Student: A tryptophan sits in a loop just past a helix on this target, an integrase-like protein from Fibrobacter. The binder facing that region is a nanobody, and I am numbering each chain sequentially, without an antibody numbering scheme.

The target is: MDVGPSAPPMMPMDAASPSENPPNATHRKYPYLLRGVKVTHVNQEWSTDITYIRLKHGFVYLTAIIDWYSRRILAWRLSNSLSSDFCVDVLLEAVGKYGWPEVFNTDQGSQYTSEKFTKCFEDEGCTAKLSMDGKGRSLDNVYIERFWRTLKYEDIYLKGYMDMKECFKGIKSFIDRYNDRRRHSSLENHTPSEVYFNHVVLKVAA

The starting nanobody is: DVQLQASGGGSVQAGGSLRLSCVASQNISDFYQMGWYRQVPGSQRERVALIYLYGISYAGSVEGRFTISRDNAKNSIYLQMNNLKPEDSAVYYCRALTRNFYWGQGTQVTVSS

Backbone model:
């Protein structure tokens, strides 16, 4: 029950990129920009991902945007459909609250390669570079995958939410506590919100 | 749909000041972003100032001279423009970000030497 595979460990920042080549031009609309990059400050790197959540009465999709340095969940959405509107809405909420990151990273799922999504990064107000993972993603999603595991094992699997409305309230409560009250050893025992809002400077990044 | 009405443009001598206003047709308290752009004929529109929930961003050419502010009660944002230069002459547009991008009509600012 609780013995499912764990998320990959956090990998060294200077590790070589995964051995897979960048996707060819017909697959990948945007280059991969995170090879060899160290994460040293908030809003340097954001990533997004989609997971699904089993409910007693069906499934929902959850997407979120995470800031790598602080581990803070910046925005999230639930939906009963997998569409580019879903991903655009969460992106626009995050950038409307926090401004643009230096780099925004996604996989090459159809929701992220759609014209509707990619045009957000061509907007006159956008200062971010869009980066897309190659086939067989490896280490770049470890931050959000670790969050998915934490959410599922500590909340979703224990609560067994009935429907989307109940799930929304539960996830909102969990993410608020995760951001504002959960202390991480990798953040020198600070919360994601403390690190994100510049209450704390991590010595490893200096 | 969101409608934006920009006003407050006009002619001023270099070194002068103007204050632009943009009134939205809906409650702006939940808008993701609002801001000001400007355009000289024949050129691309350029960002002037954006206001987010947790911050403000200015173009380098106006930082220290322009100040953006928001008044949720009046559904408005403002751009206080001080120490104006002839190169600030442009049509200024208000913009809002909700689920979509919305543009207001422009208001002309003309700064003479």
């Amino acid at each position: 029950m609780d013995v499912g595979p764990s998320a990959p460990p956090m990998m060294p920042m200077d590790a070589a990129s995964p051995s897979e080549n960048p996707p060819n031009a017909t697959h990948r609309k945007y280059p991969y920009l995170l090879r060899g990059v160290k994460v040293t400050h908030v809003n340097q790197e954001w990533s997004t991902d989609i997971t699904y959540i089993r409910l007693k009465h069906g499934f929902v999709y959850l997407t979120a945007i995470i800031d790598w340095y602080s581990r803070r969940i910046l925005a999230w959405r639930l939906s009963n459909s997998l569409s580019s509107d879903f991903c655009v809405d969460v992106l626009l909420e995050a950038v409307g609250k926090y401004g643009w990151p230096e780099v925004f990273n996604t996989d090459q799922g159809s929701q992220y390669t759609s014209e509707k999504f990619t045009k957000c990064f061509e907007d006159e107000g956008c200062t971010a570079k869009l980066s897309m993972d190659g086939k067989g993603r490896s280490l770049d999603n470890v931050y959000i995958e670790r969050f998915w595991r934490t959410l599922k094992y500590e909340d979703i699997y224990l609560k067994g939410y009935m429907d989307m409305k109940e799930c929304f309230k539960g996830i909102k409560s969990f993410i608020d506590r995760y951001n504002d009250r959960r202390r991480h050893s990798s953040l020198e025992n600070h919360t994601p919100s403390e690190v994100y809002f510049n209450h704390v400077v991590l010595k490893v990044a200096a | 749909d969101v409608q934006l009405q920009a006003s407050g443009g006009g002619s001023v001598q270099a070194g002068g000041s103007l204050r632009l206003s943009c009134v939205a047709s809906q409650n702006i308290s939940d808008f993701y972003q609002m801001g000001w752009y400007r355009q000289v004929p024949g050129s691309q529109r350029e960002r002037v100032a954006l206001i987010y929930l947790y911050g403000i961003s200015y173009a380098g050419s106006v930082e220290g001279r322009f100040t953006i502010s928001r008044d949720n009660a009046k559904n408005s944002i403002y751009l206080q423009m001080n120490n104006l230069k002839p190169e600030d002459s442009a049509v200024y547009y208000c913009r809002a970000l909700t689920r979509n991008f919305y543009w207001g009509q422009g208001t002309q600012v003309t700064v003479s030497s």

What surrounds that tryptophan?

Tutor: It is the target's Trp100. Before it come a helical stretch from Leu92 to Tyr98 and then Gly99. The site also includes Arg77, Cys120, Phe197 and a loop carrying Asp123, Glu124 and Gly125. Every structure and outcome here is computed, and none is measured.

Student: In CDR2, the binder's Tyr54 lies against the target's Lys97, Tyr98 and Phe197, with a backbone hydrogen bond to Lys97. Which way does Y54R shift affinity?

Tutor: Downward; predicted affinity drops. No reliable bound arrangement emerges, so new contacts are unknown. At this stage the ring may help seat the loop against the target's aromatics.

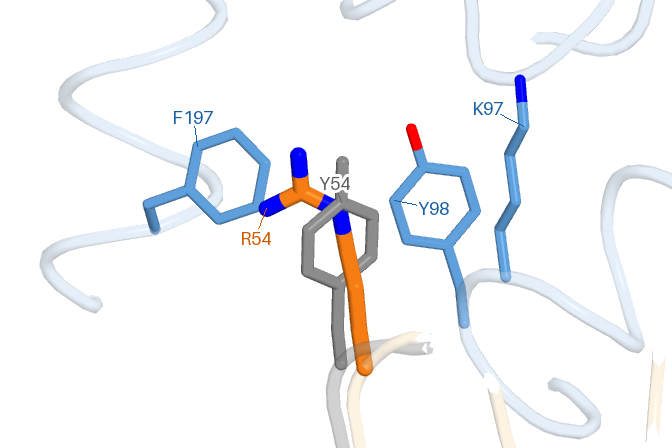
Y54R is shown with target Lys97, Tyr98 and Phe197, with the old side chain gray, the new one orange and target residues blue. Dashes in these pictures mark polar contacts in a single prediction; the discussion ignores those that don't recur across predictions.

Student: The binder's neighbouring Leu53 touches target Lys97 and bonds backbone to backbone with Gly96. How does L53R alter recognition?

Tutor: Predicted recognition is about unchanged. Arginine keeps both interactions, although elsewhere the binder's Tyr32 loses its hydrogen bond to target Arg77. A backbone bond needs no particular side chain, which may explain the tolerance.

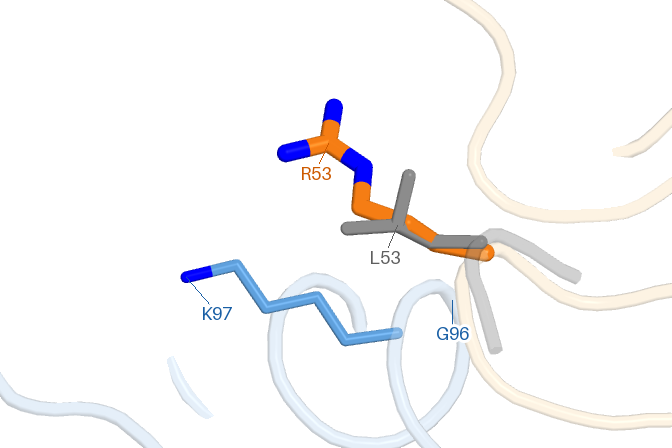
L53R is shown with target Gly96 and Lys97.

Student: Back at the binder's Tyr54, against target Lys97, Tyr98 and Phe197, does Y54N bind more tightly or more loosely?

Tutor: More loosely, by prediction, and the complex is again too uncertain to read. This design may depend on the ring's broad surface, which a small amide cannot supply. The starting sequence remains the best design so far.

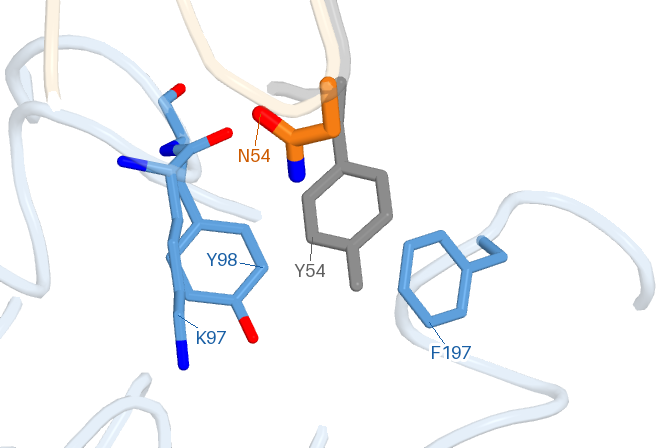
Y54N, laid onto the earlier design's pose, is shown with target Lys97, Tyr98 and Phe197.

Student: The binder's Tyr52, also in CDR2, rests on target Gly96 and Gly99. Does Y52R leave binding better or worse?

Tutor: Better, as modelled, so it is carried forward. Arg52 keeps both glycine contacts, reaches Lys97 and hydrogen-bonds to the backbone of Val95. The binder's Tyr32 and Gln33 gain contact with the helix, while its Tyr37 and Leu53 lose hydrogen bonds. A flexible chain may fit the helix end more easily than a rigid ring.

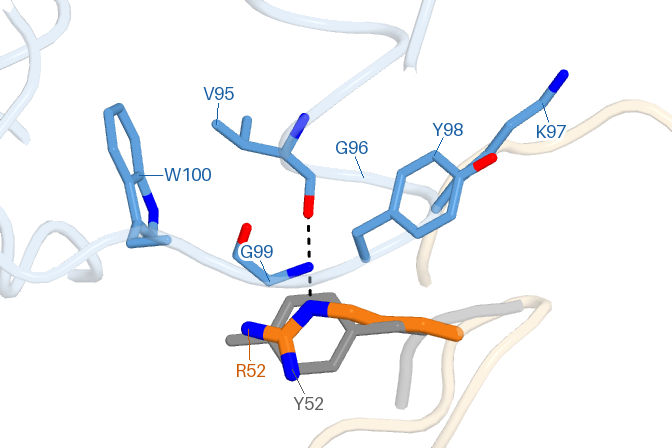
Y52R is shown with target Val95, Gly96, Lys97, Tyr98, Gly99 and Trp100.

Student: In CDR3, the binder's Phe101 now touches target Leu92 and Asp123. Is the binder improved by F101L?

Tutor: It appears not; predicted binding worsens. Leucine only grazes Asp123, and the binder's framework residues Arg45 and Trp103 lose their interactions with target Glu124. Leucine is hydrophobic too, so the ring's reach and flat shape probably matter.

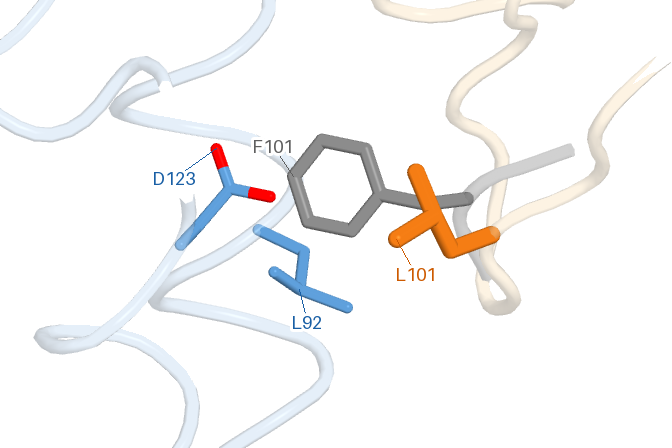
F101L is shown with target Leu92 and Asp123.

Student: The binder's Arg95, in CDR3, forms a salt bridge with target Asp123. Which way does R95K move affinity?

Tutor: Neither way; affinity is likely unchanged. Lysine keeps the salt bridge, while small gains and losses occur elsewhere. Either positive side chain seems able to serve this aspartate. Arg95 stays.

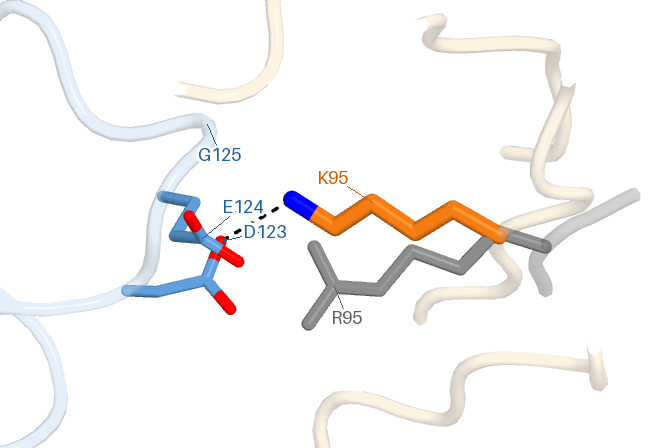
R95K is shown with target Asp123, Glu124 and Gly125.

Student: What does F101I do to recognition, given that the binder's ring spans target Leu92 and Asp123?

Tutor: Recognition worsens in the prediction. Isoleucine makes no lasting contact with the target. The binder's Tyr37 also leaves target Glu124 and Gly125, and its Arg45 loses the salt bridge to Glu124. As with leucine, a shorter side chain may leave that side of the interface unsupported.

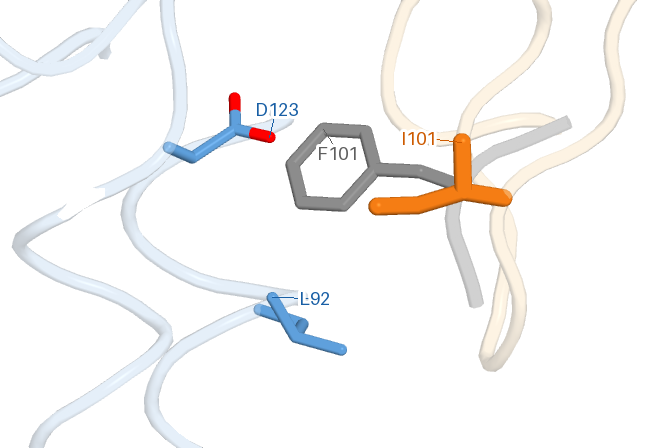
F101I is shown with target Leu92 and Asp123.

Student: The binder's Leu97, in CDR3, sits against target Leu92. Is binding tighter or looser with L97W?

Tutor: It is predicted to be far looser. Tryptophan touches Leu92, Val95 and Gly96, but the binder's Tyr37 and Arg45 lose their hold on the target's Glu124 and Gly125 loop. The bulky ring may prop the surfaces apart, so that one residue gains contact at the expense of the whole fit.

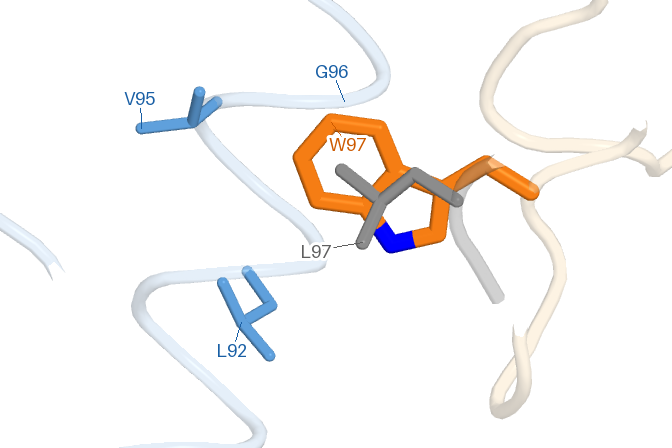
L97W is shown with target Leu92, Val95 and Gly96.

Student: Take the binder's Arg95 again, paired with target Asp123. Is R95P better or worse?

Tutor: Far worse, by prediction, with no dependable placement on the target. Proline removes the charge that lysine preserves. It also lacks a backbone NH and could distort the base of CDR3, and this variant cannot separate those effects.

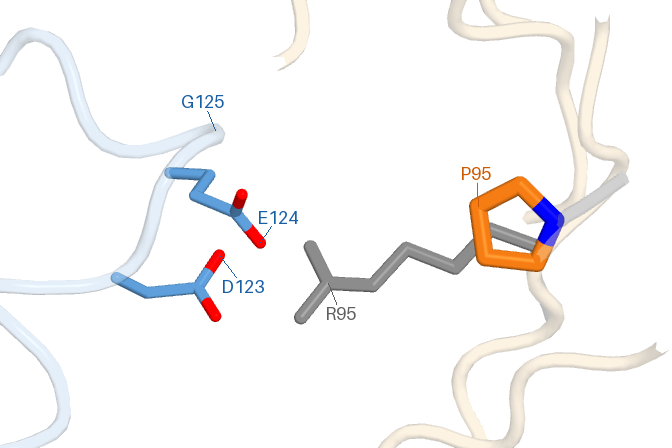
R95P, laid onto the earlier design's pose, is shown with target Asp123, Glu124 and Gly125.

Student: The binder's Arg99, in CDR3, makes a salt bridge with target Asp89 but lies near the like charge of Arg77. Does R99Y improve the binder?

Tutor: It appears not; modelled binding weakens. Tyrosine merely brushes target Leu92. Losing the attraction to Asp89 probably costs more than is gained by easing any repulsion.

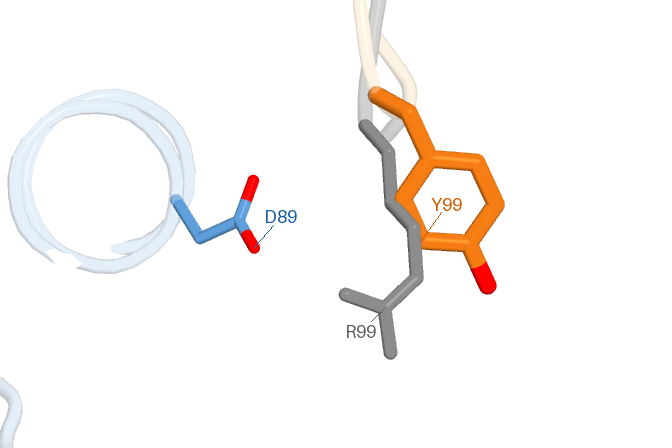
R99Y is shown with target Asp89.

Student: Where does affinity go with L97D, which replaces the binder leucine touching target Leu92?

Tutor: Downward; affinity likely drops. The binder adopts a different pose, with Asp97 against target Lys129. Burying a carboxylate beside a leucine is costly, which may drive the move. The Y52R variant is still the best design so far.

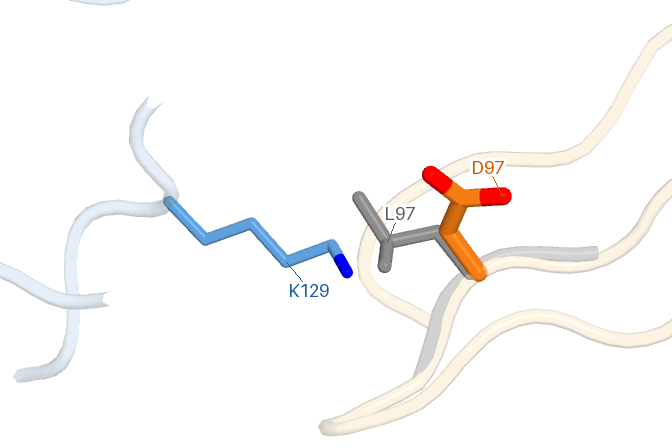
L97D is shown with target Lys129, with the old binder laid onto the new pose.

Student: And how does L97I change recognition at that same contact with target Leu92?

Tutor: Predicted recognition improves greatly, and the mutation is kept. Ile97 touches both Leu92 and Gly96, and the binder's Phe101 now also reaches target Trp100 and Cys120. This comes despite the binder's Arg52 and Tyr54 losing their hydrogen bonds to the target's backbone. Isoleucine has leucine's size but branches closer to the main chain, which may fit the helix better and let the nearby ring settle in.

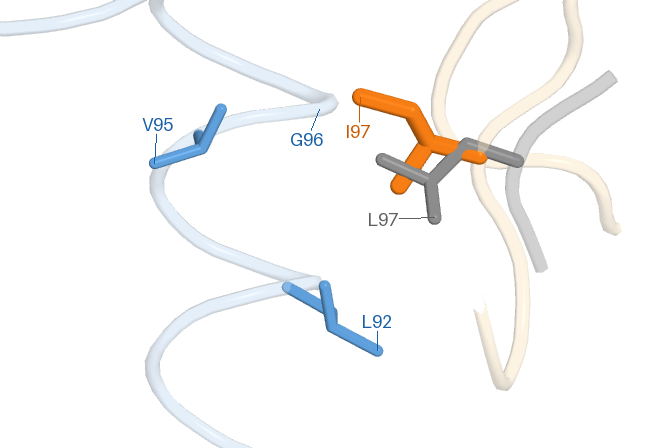
L97I is shown with target Leu92, Val95 and Gly96.

Student: In this design the binder's Arg99 only skims target Leu92. Does R99K tighten or loosen binding?

Tutor: Neither; it is expected to bind about as well. Lysine skims Leu92 in the same way. The charge is preserved and there is little contact to lose, which may be why. Arg99 stays.

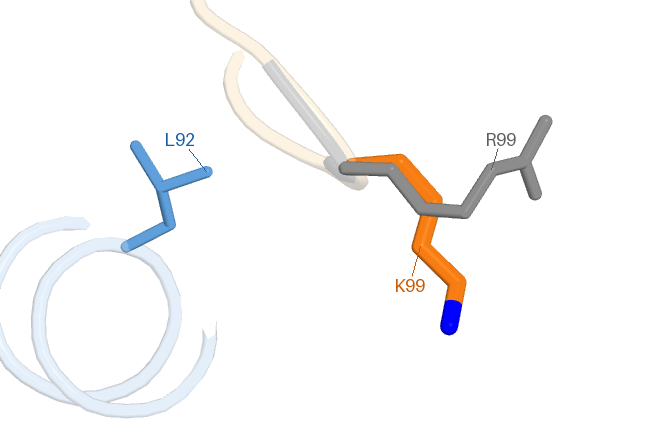
R99K is shown with target Leu92.

Student: The binder's Phe101 now lies among target Leu92, Trp100, Cys120 and Asp123. Is F101S better or worse?

Tutor: Far worse in the prediction, and no trustworthy complex forms. A small polar serine would leave this largely hydrophobic patch unfilled. Together with the leucine and isoleucine variants, that suggests the ring is an anchor.

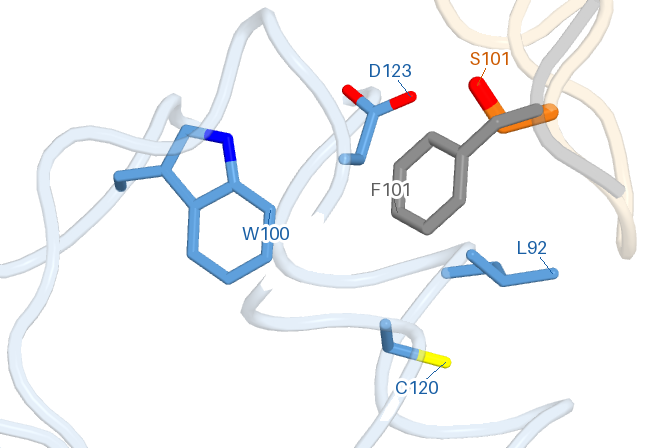
F101S, laid onto the earlier design's pose, is shown with target Leu92, Trp100, Cys120 and Asp123.

Student: The binder's Tyr54 still touches target Lys97, Tyr98 and Phe197. Does Y54N improve the present design?

Tutor: It appears not; predicted binding hardly changes, so tyrosine stays. Asparagine gives up the aromatic contacts and hydrogen-bonds to the backbone of Lys97, while the binder's Arg52 leaves target Gly99. The same mutation is harmful in the starting design. With Arg52 and Ile97 present, the interface may depend less on this ring.

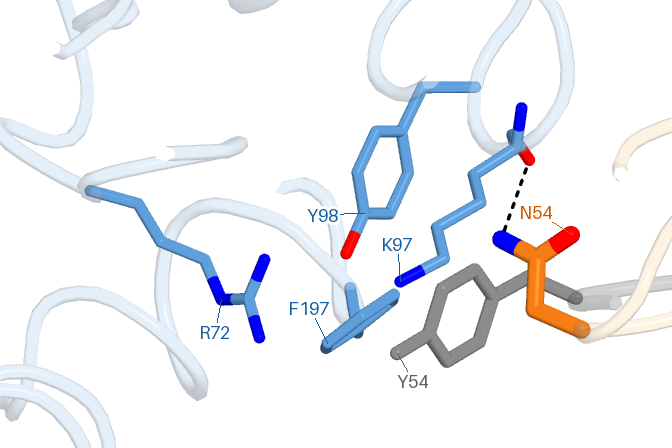
Y54N is shown with target Arg72, Lys97, Tyr98 and Phe197.

Student: The binder's Arg52 now lies along target Lys97, Tyr98 and Gly99. In which direction does R52L shift affinity?

Tutor: Upward; affinity likely rises, making this the best design so far. Leucine keeps contact with Lys97 and Tyr98. The binder's Gln33 gains a hydrogen bond to the backbone of target Val95, and its Leu53 gains a backbone bond with Lys97, though Tyr54 leaves that lysine. Arginine's own hydrogen bond is already gone in this background, so a compact, uncharged side chain may sit more comfortably beside the lysine.

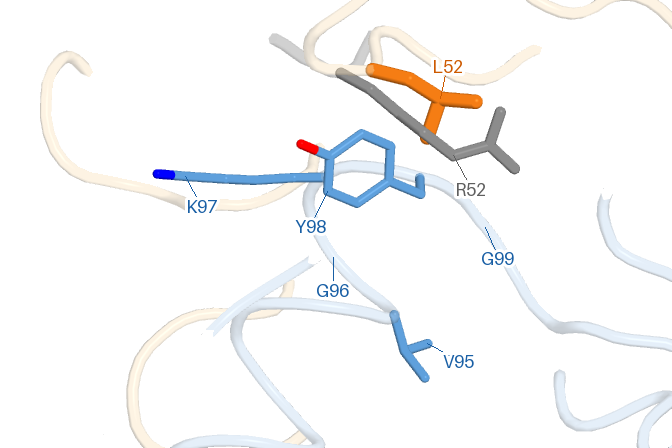
R52L is shown with target Val95, Gly96, Lys97, Tyr98 and Gly99.

Student: The binder's Leu53 makes that backbone bond and touches target Lys97 and Tyr98. What does L53P do to recognition?

Tutor: Modelled recognition is about the same, and leucine stays. Proline still touches Lys97, but the backbone bond and the Tyr98 contact go, as does the hydrogen bond from the binder's Tyr37 to target Gly125. The contacts do not explain why this costs so little.

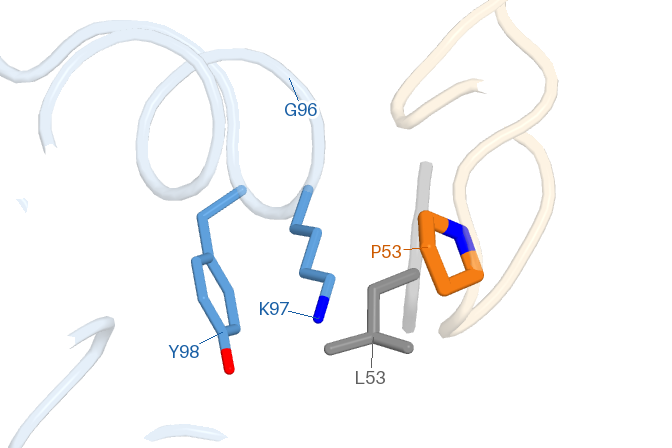
L53P is shown with target Gly96, Lys97 and Tyr98.

Student: The binder's Tyr54 is left touching target Tyr98 and Phe197. Does Y54V bind more tightly or more loosely?

Tutor: Neither; predicted binding is about equal, and the mutation is not kept. Valine reaches both rings. As with the later asparagine variant, a large aromatic seems dispensable here once the rest of the interface fits better.

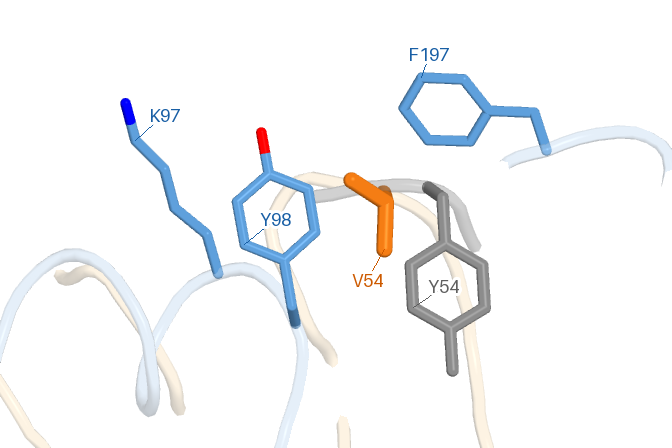
Y54V is shown with target Lys97, Tyr98 and Phe197.

Student: Which design is best overall?

Tutor: The one with Y52L, reached by way of arginine, and L97I. It is predicted to bind far better than the start, and its interface is modelled with confidence.

Its sequence is: DVQLQASGGGSVQAGGSLRLSCVASQNISDFYQMGWYRQVPGSQRERVALILLYGISYAGSVEGRFTISRDNAKNSIYLQMNNLKPEDSAVYYCRAITRNFYWGQGTQVTVSS

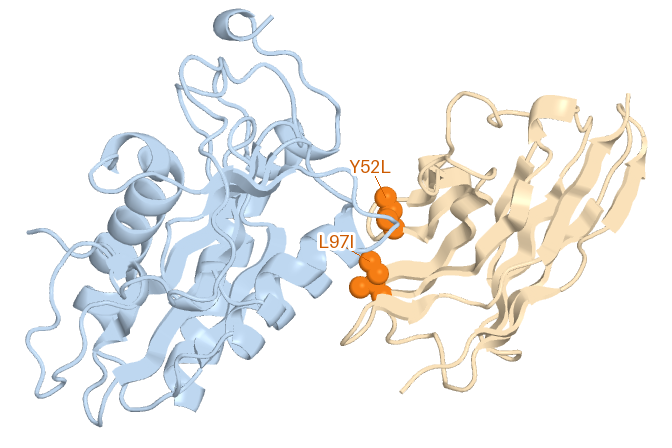
The whole final complex is shown with the target pale blue, the binder pale orange and the side chains that differ from the start as orange spheres.

Student: So what does this target want from a binder?

Tutor: The predictions favor a closely fitted hydrophobic centre in CDR3. That means isoleucine at binder position 97, against target Leu92 and Gly96, and phenylalanine at 101, among Leu92, Trp100, Cys120 and Asp123. Beside it they favor arginine or lysine at binder position 95 to pair with Asp123, and at the helix end, leucine at 52 against target Lys97 and Tyr98.

In the final model, the binder's Tyr32 and Gln33 add hydrogen bonds to target Arg77 and the helix backbone, while its Tyr37, Arg45 and Trp103 hold the loop from Asp123 to Gly125. Those five are never mutated, so their individual value is unknown. Binder position 53 tolerates arginine or proline, 99 accepts lysine, and 54 takes smaller residues in the improved designs, although the starting design favors its tyrosine.

The predictions argue against a bulky ring or an acid at binder position 97, smaller side chains at 101, proline at 95 and tyrosine at 99. They also disfavor gaining contact with the helix at the price of the hold on the target's acidic loop.